# Mutating an antibody against a mitochondrial protease subunit

The target is a mitochondrial inner membrane protease subunit from Psoroptidia, possibly just one domain of it: MMIIKMNFLYWTTKVIRMNFHTTRNYRQLTKSLNATKKLFVYNDKQNIIGTFDKLKNAIRTFTVVVATTWCITRYFAEPILLQGPSMEPTILHNDIIIAEKYTAAFHRNDYKRGDIVVVRSPMNPHQFICKRIAAMPGDIISERFHFSNYRQTVQKGHVWLMGDNKTNSTDSREFGALPMGLIIGRVIYRIWPLNRIENLKNQFVESNKKDF

The starting antibody Fv, numbered sequentially along its heavy (H:) and light (L:) chains, with target residues left unprefixed: VH: DVQLQESGPSLVKPSQTLSLTCSVTGDSISSGMWSWIRKFPGNRLEYMGYVGSRGKLYYNPSLKSRISITRDTSKNQYYLDLNSVTTEDTATYYCANQGYWYWGQGTLVTVSA VL: DIVLTQSPATLSVTPGNSVSLSCRASQSVEMFLHWYQQKSHESPRLLIKYAAFRESGIPSRFRGRGRGTRFRLSINSVETEDFGMYFCQQMSPGTWTFGGGTKLEIK

Predicted structure:
Amino acid sequence: MMIIKMNFLYWTTKVIRMNFHTTRNYRQLTKSLNATKKLFVYNDKQNIIGTFDKLKNAIRTFTVVVATTWCITRYFAEPILLQGPSMEPTILHNDIIIAEKYTAAFHRNDYKRGDIVVVRSPMNPHQFICKRIAAMPGDIISERFHFSNYRQTVQKGHVWLMGDNKTNSTDSREFGALPMGLIIGRVIYRIWPLNRIENLKNQFVESNKKDF
Amino acid sequence: DVQLQESGPSLVKPSQTLSLTCSVTGDSISSGMWSWIRKFPGNRLEYMGYVGSRGKLYYNPSLKSRISITRDTSKNQYYLDLNSVTTEDTATYYCANQGYWYWGQGTLVTVSA
Amino acid sequence: DIVLTQSPATLSVTPGNSVSLSCRASQSVEMFLHWYQQKSHESPRLLIKYAAFRESGIPSRFRGRGRGTRFRLSINSVETEDFGMYFCQQMSPGTWTFGGGTKLEIK
């Protein structure tokens, strides 16, 4: 079972640490590091006022970076540490993924079959789980390895969730379809480990209805 | 479409085992959370436990030493066994599916000598 | 280990008036609080799931709200068929619990 929500302090630290390693942020971080290096290179020969001004600029830059990171991760996307076997082989234990939060906040009807989502666990309200949307409203649920072919229709405003590791996942087969309002984000990338960075966005297969 | 029907004795003597059957139609018990819940004469509800997919079990800790929930997927039935009952176990017993919130009609079980 | 406290224990109301029932949890259950109605000699009927989502077939006069530890069930313009017992339920690790109930009766 994929069960992790990073707390705010851990989350912010993970985002900042990873941004140090990406080429997209290299220019901004280099400017901040160069400002800090100038402070240390000049300190014994420079006046006290000049040192104070450089320290103020470094603090301002750090504050802007933290505030911007906070806003982005609160409203648009956040890194999440995932643990457990339920999404194997797609997502492994201790993978860090990026989940976009825009759809959950503003466009809840834009979820599609095959999306990987993070939701609150109906089995433990203090935990979050990561599962794949296997069925959308109006889809018929069927299980071939049951002794009878039963059929259930997914309710309006609900999704049927399943782990990719079907033999080792507690999902909608146990707790039924979940309201879309419980979804907090949609997984789009794995960003850690570095040797397994991958786009996890759903391939577009909107027209297929599948019995499960 | 899904129906749950409790069956079993309505009278059980103290110290005996209370055994109930829930017969399910319209859905397979191979998946889902198939539960037992009881209502005491004072209108207090108590969740007793469930059996889930692959035979996963949960028991209310207050009952854990006395309760057994089992299933037979070929008959599409699941069962409650409550050992060593007392008059305090007199209640209406319900079977229920927690994922889709279906409830049986309930069966009153009285424990008395 | 989460205790659900419902208040009031009994609520008398004239049909046509609106009422609000309270359920307080001893610890946060986020939005994982469900509301049931039970009339005499009937099975419990789910009204509201996950604090605010009305079950199919439940009249719109029933509304739920709340998050964390405080939850309310509102019934606008109570009808004679609404009288009976109302229970809240939560699910948490190690136990699933019900509140003590609120009896809604005719004034």

All structures here are predicted, and every verdict on binding is computed from them rather than measured.

## 1. What happens with aspartate at L:50?

L:Y50→D replaces a CDR-L2 tyrosine that rests against P179 and L182. Predicted binding is far weaker than for the starting design, which remains our reference. The mutant finds no reliable pose, probably because a short, charged side chain is a poor partner for these nonpolar residues.

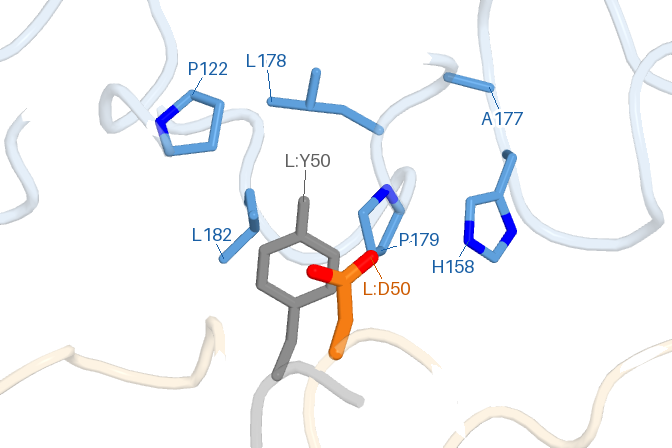
L:Y50→D near P179 and L182, with the old side chain in gray, the new one in orange and target residues in blue. The close-ups each come from a single predicted structure, whose polar contacts are dashed; the text counts only contacts that most of the models share.

## 2. How do H:R54→K, H:G99→L and L:M91→Q fare together?

H:R54, in CDR-H2, hydrogen-bonds to the S169 backbone and lies near the similarly charged R173. H:G99, in CDR-H3, grazes E174, F175 and G176, while L:M91, in CDR-L3, brushes P122, M123 and P125. The combination is predicted to be strongly deleterious. No dependable complex emerges, and this step cannot say which mutation is responsible.

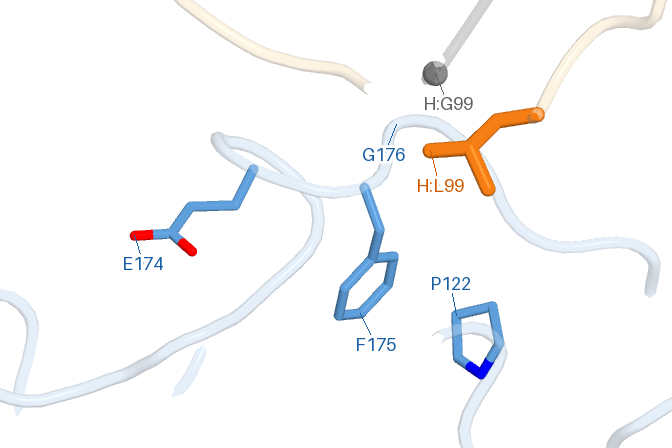
H:G99→L with P122, E174, F175 and G176.

## 3. How does leucine compare with serine at H:31?

H:S31→L changes a CDR-H1 residue that hydrogen-bonds to Y150 and leans on R173. Computed binding goes up, making this the new reference. Leucine keeps the R173 contact but gives up the hydrogen bond, and H:M33 loses touch with E174. A larger nonpolar group may cover the hydrocarbon stem of R173 well enough to outweigh those losses.

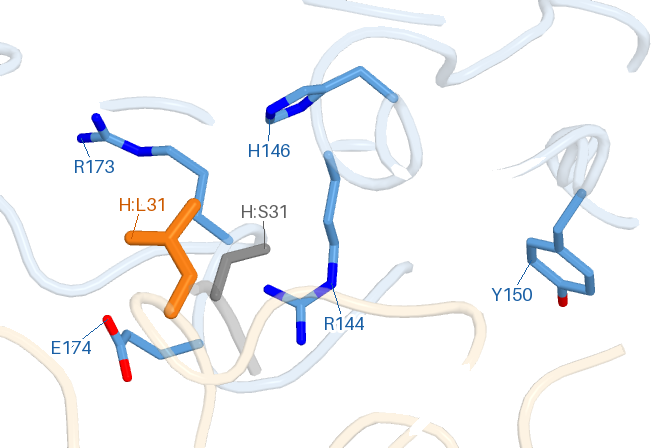
H:S31→L beside Y150, R173 and E174.

## 4. What does lysine do at H:100?

In the reference, H:Y100 of CDR-H3 hydrogen-bonds to R144 and lies against R144, F145 and W160. H:Y100→K is predicted to be neutral and is not kept. The lysine settles on G176, while L:S92 picks up P125 and L:P93 lets go of N124. The gains and losses may simply cancel.

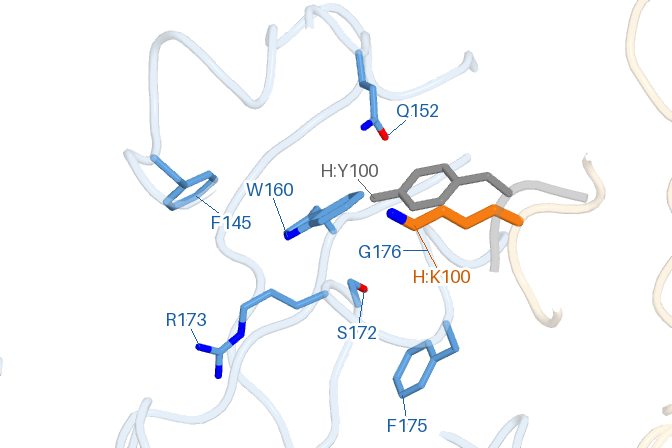
H:Y100→K among F145, W160, R173 and G176.

## 5. And serine in the same place?

H:Y100→S removes the same ring from R144, F145 and W160. Predicted binding is about the same, so the reference stands. Serine makes no lasting contact, and framework residue L:K49 stops packing against H158. With both substitutions tolerated, the tyrosine apparently contributes less than its contacts suggest.

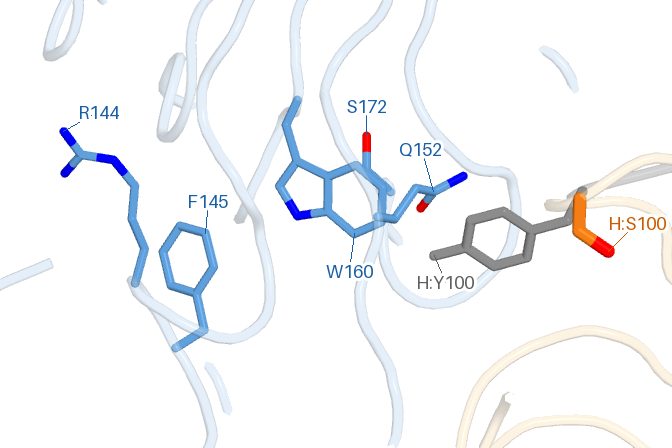
H:Y100→S near R144, F145 and W160.

## 6. What comes of combining H:Y100→K, L:F32→M and L:S92→W?

Besides H:Y100, on R144, F145 and W160, this step changes two light-chain residues. L:F32, in CDR-L1, covers R120, S121, P122 and P125, and L:S92, in CDR-L3, only skims M123 and P125. The triple mutant is predicted to bind more tightly and becomes the reference.

The pose shifts. H:K100 hydrogen-bonds to the R173 backbone and touches E174, L:M32 holds P122 and P125, and L:W92 lies against P125 and H126. Elsewhere, H:L31 gains E174, L:M31 gains R120 and L:F53 gains L182, while L:S28 loses its hydrogen bond to H126 and L:P93 leaves N124. Tryptophan's broad face plausibly suits the proline and histidine rings, but neither light-chain mutation is tested alone, so the credit belongs to the set.

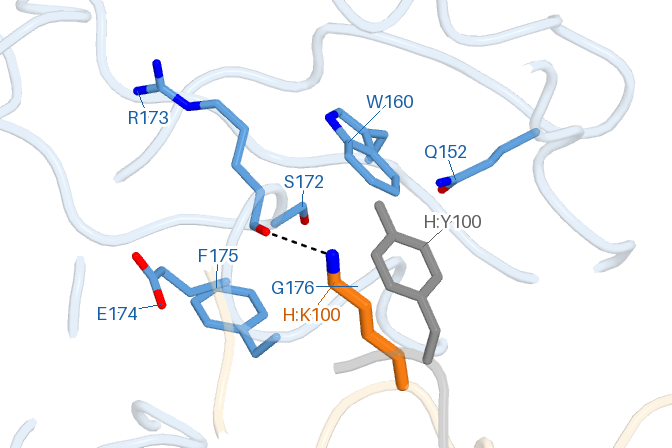
H:Y100→K with W160, R173, E174 and G176.

## 7. Where do H:S28→R, L:F53→Y and L:E55→Y lead?

H:S28, in CDR-H1, just reaches Y150. In CDR-L2, L:F53 sits on P179, G181 and L182, and L:E55 grazes Q155. Computed binding falls sharply, and the set is dropped. There is no trustworthy pose to inspect. A hydroxyl added at the nonpolar patch could be costly, but so could the extra bulk or altered charge at the other two sites.

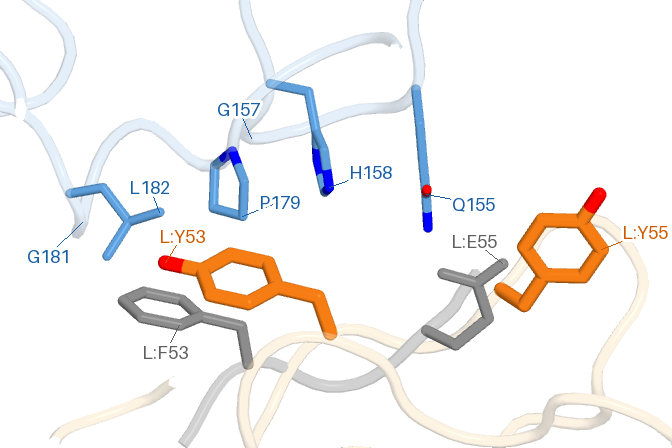
L:F53→Y and L:E55→Y near Q155, P179, G181 and L182.

## 8. What about leucine at L:50?

L:Y50→L swaps out a ring that now contacts P122, L178, P179 and L182. This mutant is predicted to bind far more weakly, and the tyrosine stays. As with aspartate, no convincing pose forms. Hydrophobicity alone seems insufficient here, and the site probably needs tyrosine's reach and flat shape.

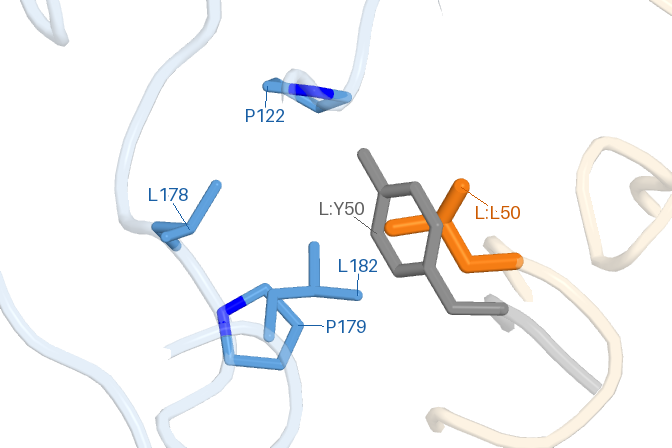
L:Y50→L among P122, L178, P179 and L182.

## 9. What does H:G99→L do on its own?

H:G99 makes only a glancing contact with F175 in the reference. With leucine there, predicted binding is stronger, and the mutation is carried forward. The new side chain nestles against P122, M123 and F175, likely filling a hydrophobic space that glycine leaves empty. The same mutation was in step 2, so a deleterious combination can contain a change that is useful in another setting.

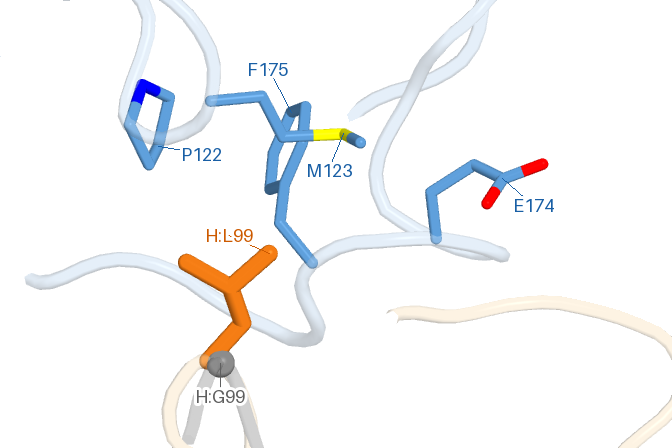
H:G99→L against P122, M123, E174 and F175.

## 10. And L:M91→Q on its own?

L:M91 has just a faint contact with P125. Glutamine is nevertheless predicted to be highly deleterious and is rejected. It only brushes P122 and P125, but the pose moves: H:L99 loses P122, L:Y50 loses L178 and L:M31 trades R120 for G181. New contacts from L:K49 to Q155 and L:W92 to R120 do not compensate. Methionine may support the surrounding loops in a way a polar amide cannot, which could also account for step 2.

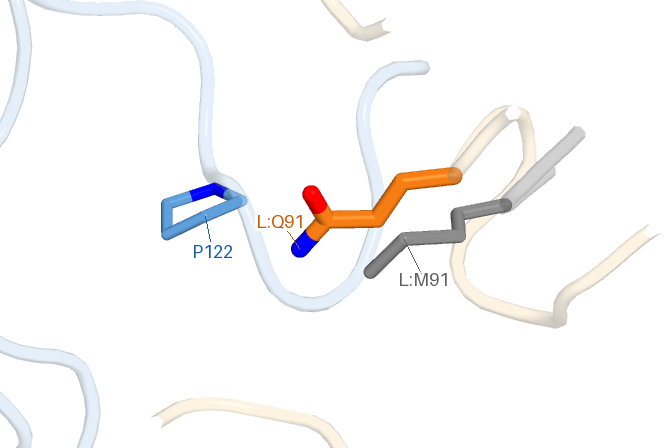
L:M91→Q near P122.

## 11. Does threonine at H:30 make a difference?

H:S30→T adds a methyl group to a CDR-H1 residue with no stable target contact. Computed binding is essentially unchanged, and serine is retained. Threonine does not engage the target either, which likely explains the indifference.

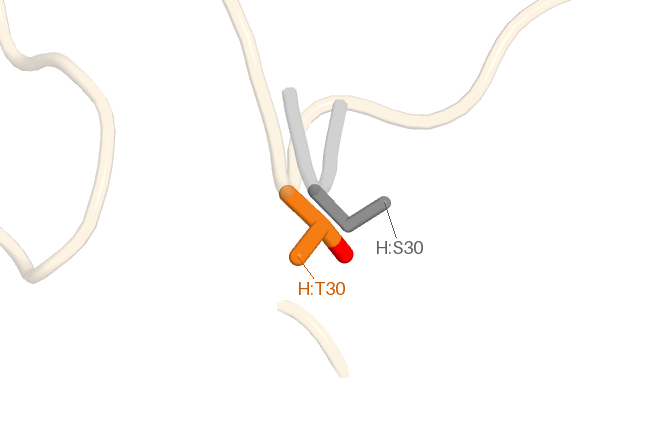
H:S30→T, with no target residue close enough to draw.

## 12. Does asparagine at H:52?

H:G52→N gives a side chain to a CDR-H2 residue that also lacks steady contact. Computed binding goes down, so glycine stays. Asparagine finds no partner, although H:S28 gains F145 and H:K100 gains E174. These contacts do not explain the drop; perhaps the loop depends on glycine's small size or backbone freedom.

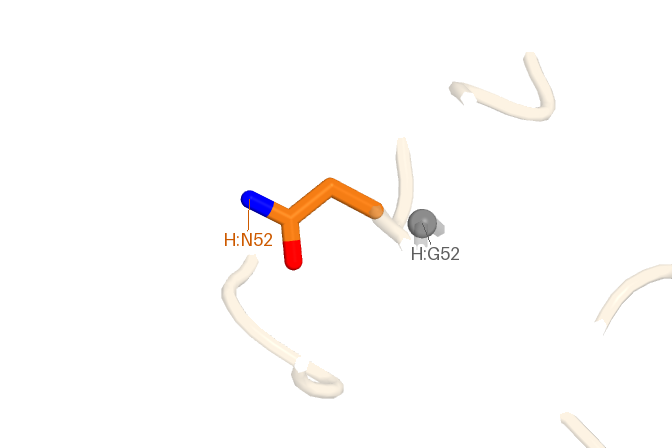
H:G52→N, with no target residue within drawing range.

## 13. What follows from H:S53→N, H:L99→Y and L:P93→A?

H:S53, in CDR-H2, hydrogen-bonds to E174. H:L99 sits against P122, M123 and F175, and L:P93, in CDR-L3, against P125 and H126. Predicted binding is much weaker, leaving the reference in place.

Asparagine keeps a hydrogen bond to E174 and tyrosine keeps leucine's partners, but alanine merely skims M123 and P125. Although L:M32 gains R120, H:L31 loses E174 and H:G32 loses its backbone hydrogen bond to that residue. Crowding near E174 or the loss of proline's packing could be responsible, and the step cannot separate them.

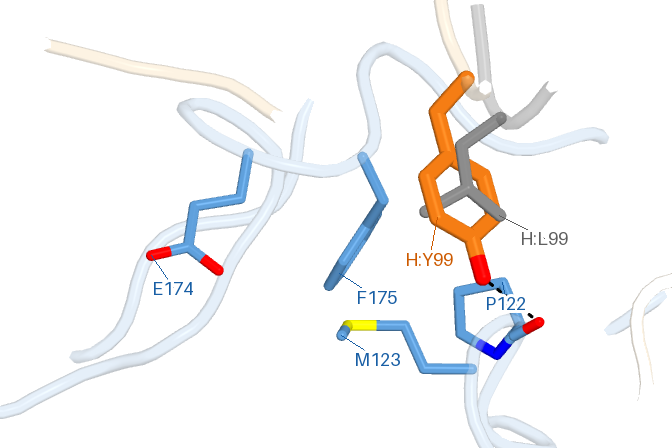
H:L99→Y with P122, M123, E174 and F175.

## 14. What does H:R54→K do by itself?

H:R54 no longer has a consistent target contact in the reference. The swap is predicted to be neutral and is not adopted. Lysine preserves the charge and likewise stays clear of the target, so there is probably little to gain or lose.

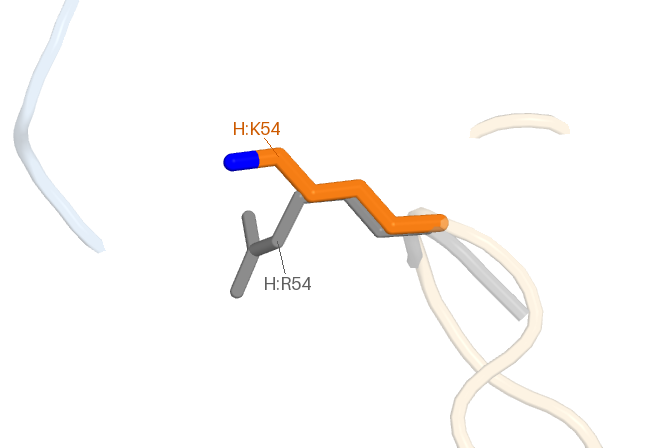
H:R54→K, with no target residue near enough to show.

## 15. How does proline behave at L:53?

L:F53→P replaces the ring spanning P179, G181 and L182. The design is predicted to bind much more weakly and is set aside. Proline reaches only P179. It likely leaves the helical residues G181 and L182 less well covered, and its rigid backbone may also distort CDR-L2.

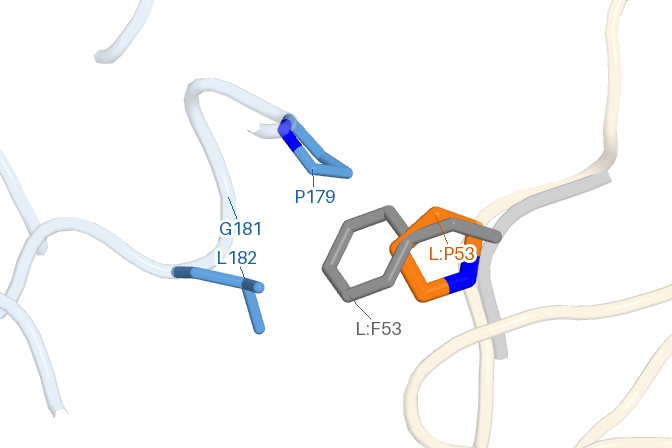
L:F53→P beside P179, G181 and L182.

## 16. What if L:30 becomes leucine?

L:E30→L changes a CDR-L1 glutamate that lies along R120 and forms a salt bridge with it. Computed binding drops steeply, so glutamate is kept. Leucine contacts P125 instead, H:L99 loses P122, L:Y50 loses L178, and L:P93 exchanges H126 for N124. The salt bridge probably helps hold the whole pose in register, and may offset the repulsion between R120 and framework residue L:R67.

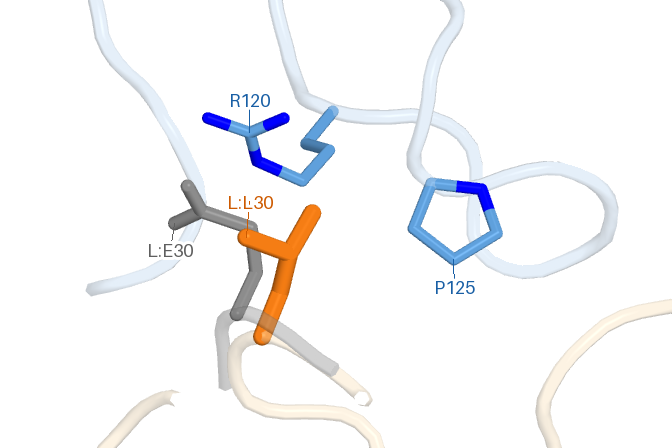
L:E30→L with R120 and P125.

## The resulting design

The best design is the reference from step 9, carrying H:S31→L, H:G99→L, H:Y100→K, L:F32→M and L:S92→W. Its interface is modelled with confidence, and its predicted binding is far stronger than the starting antibody's.

Its sequence is: VH: DVQLQESGPSLVKPSQTLSLTCSVTGDSISLGMWSWIRKFPGNRLEYMGYVGSRGKLYYNPSLKSRISITRDTSKNQYYLDLNSVTTEDTATYYCANQLKWYWGQGTLVTVSA VL: DIVLTQSPATLSVTPGNSVSLSCRASQSVEMMLHWYQQKSHESPRLLIKYAAFRESGIPSRFRGRGRGTRFRLSINSVETEDFGMYFCQQMWPGTWTFGGGTKLEIK

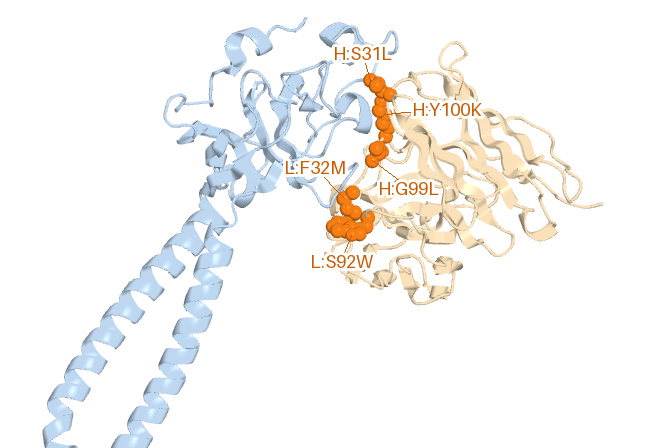
The whole final complex, with the target in pale blue, the antibody in pale orange and the side chains that differ from the start as orange spheres.

## What this target wants

The predictions favor nonpolar cover over two neighboring surfaces. The patch formed by L178, P179, G181 and L182 prefers aromatic rings, with tyrosine at L:50 and phenylalanine at L:53. The loop from P122 to H126 takes leucine at H:99, which also reaches F175. That loop is further covered by L:M32, L:W92 and L:P93, whose individual contributions remain untested.

Around these surfaces, the models favor glutamate at L:30 to pair with R120 and leucine at H:31 against R173 and E174. H:G32 and H:S53 supply hydrogen bonds to E174, and L:K49 supplies one to H158. H:30, H:54 and H:100 tolerate the substitutions tried.

The changes to avoid, by these predictions, are removing the rings at L:50 or L:53, breaking the R120 salt bridge, and putting polar amides in place of L:M91 or H:G52, both of which seem to matter despite having little or no contact with the target.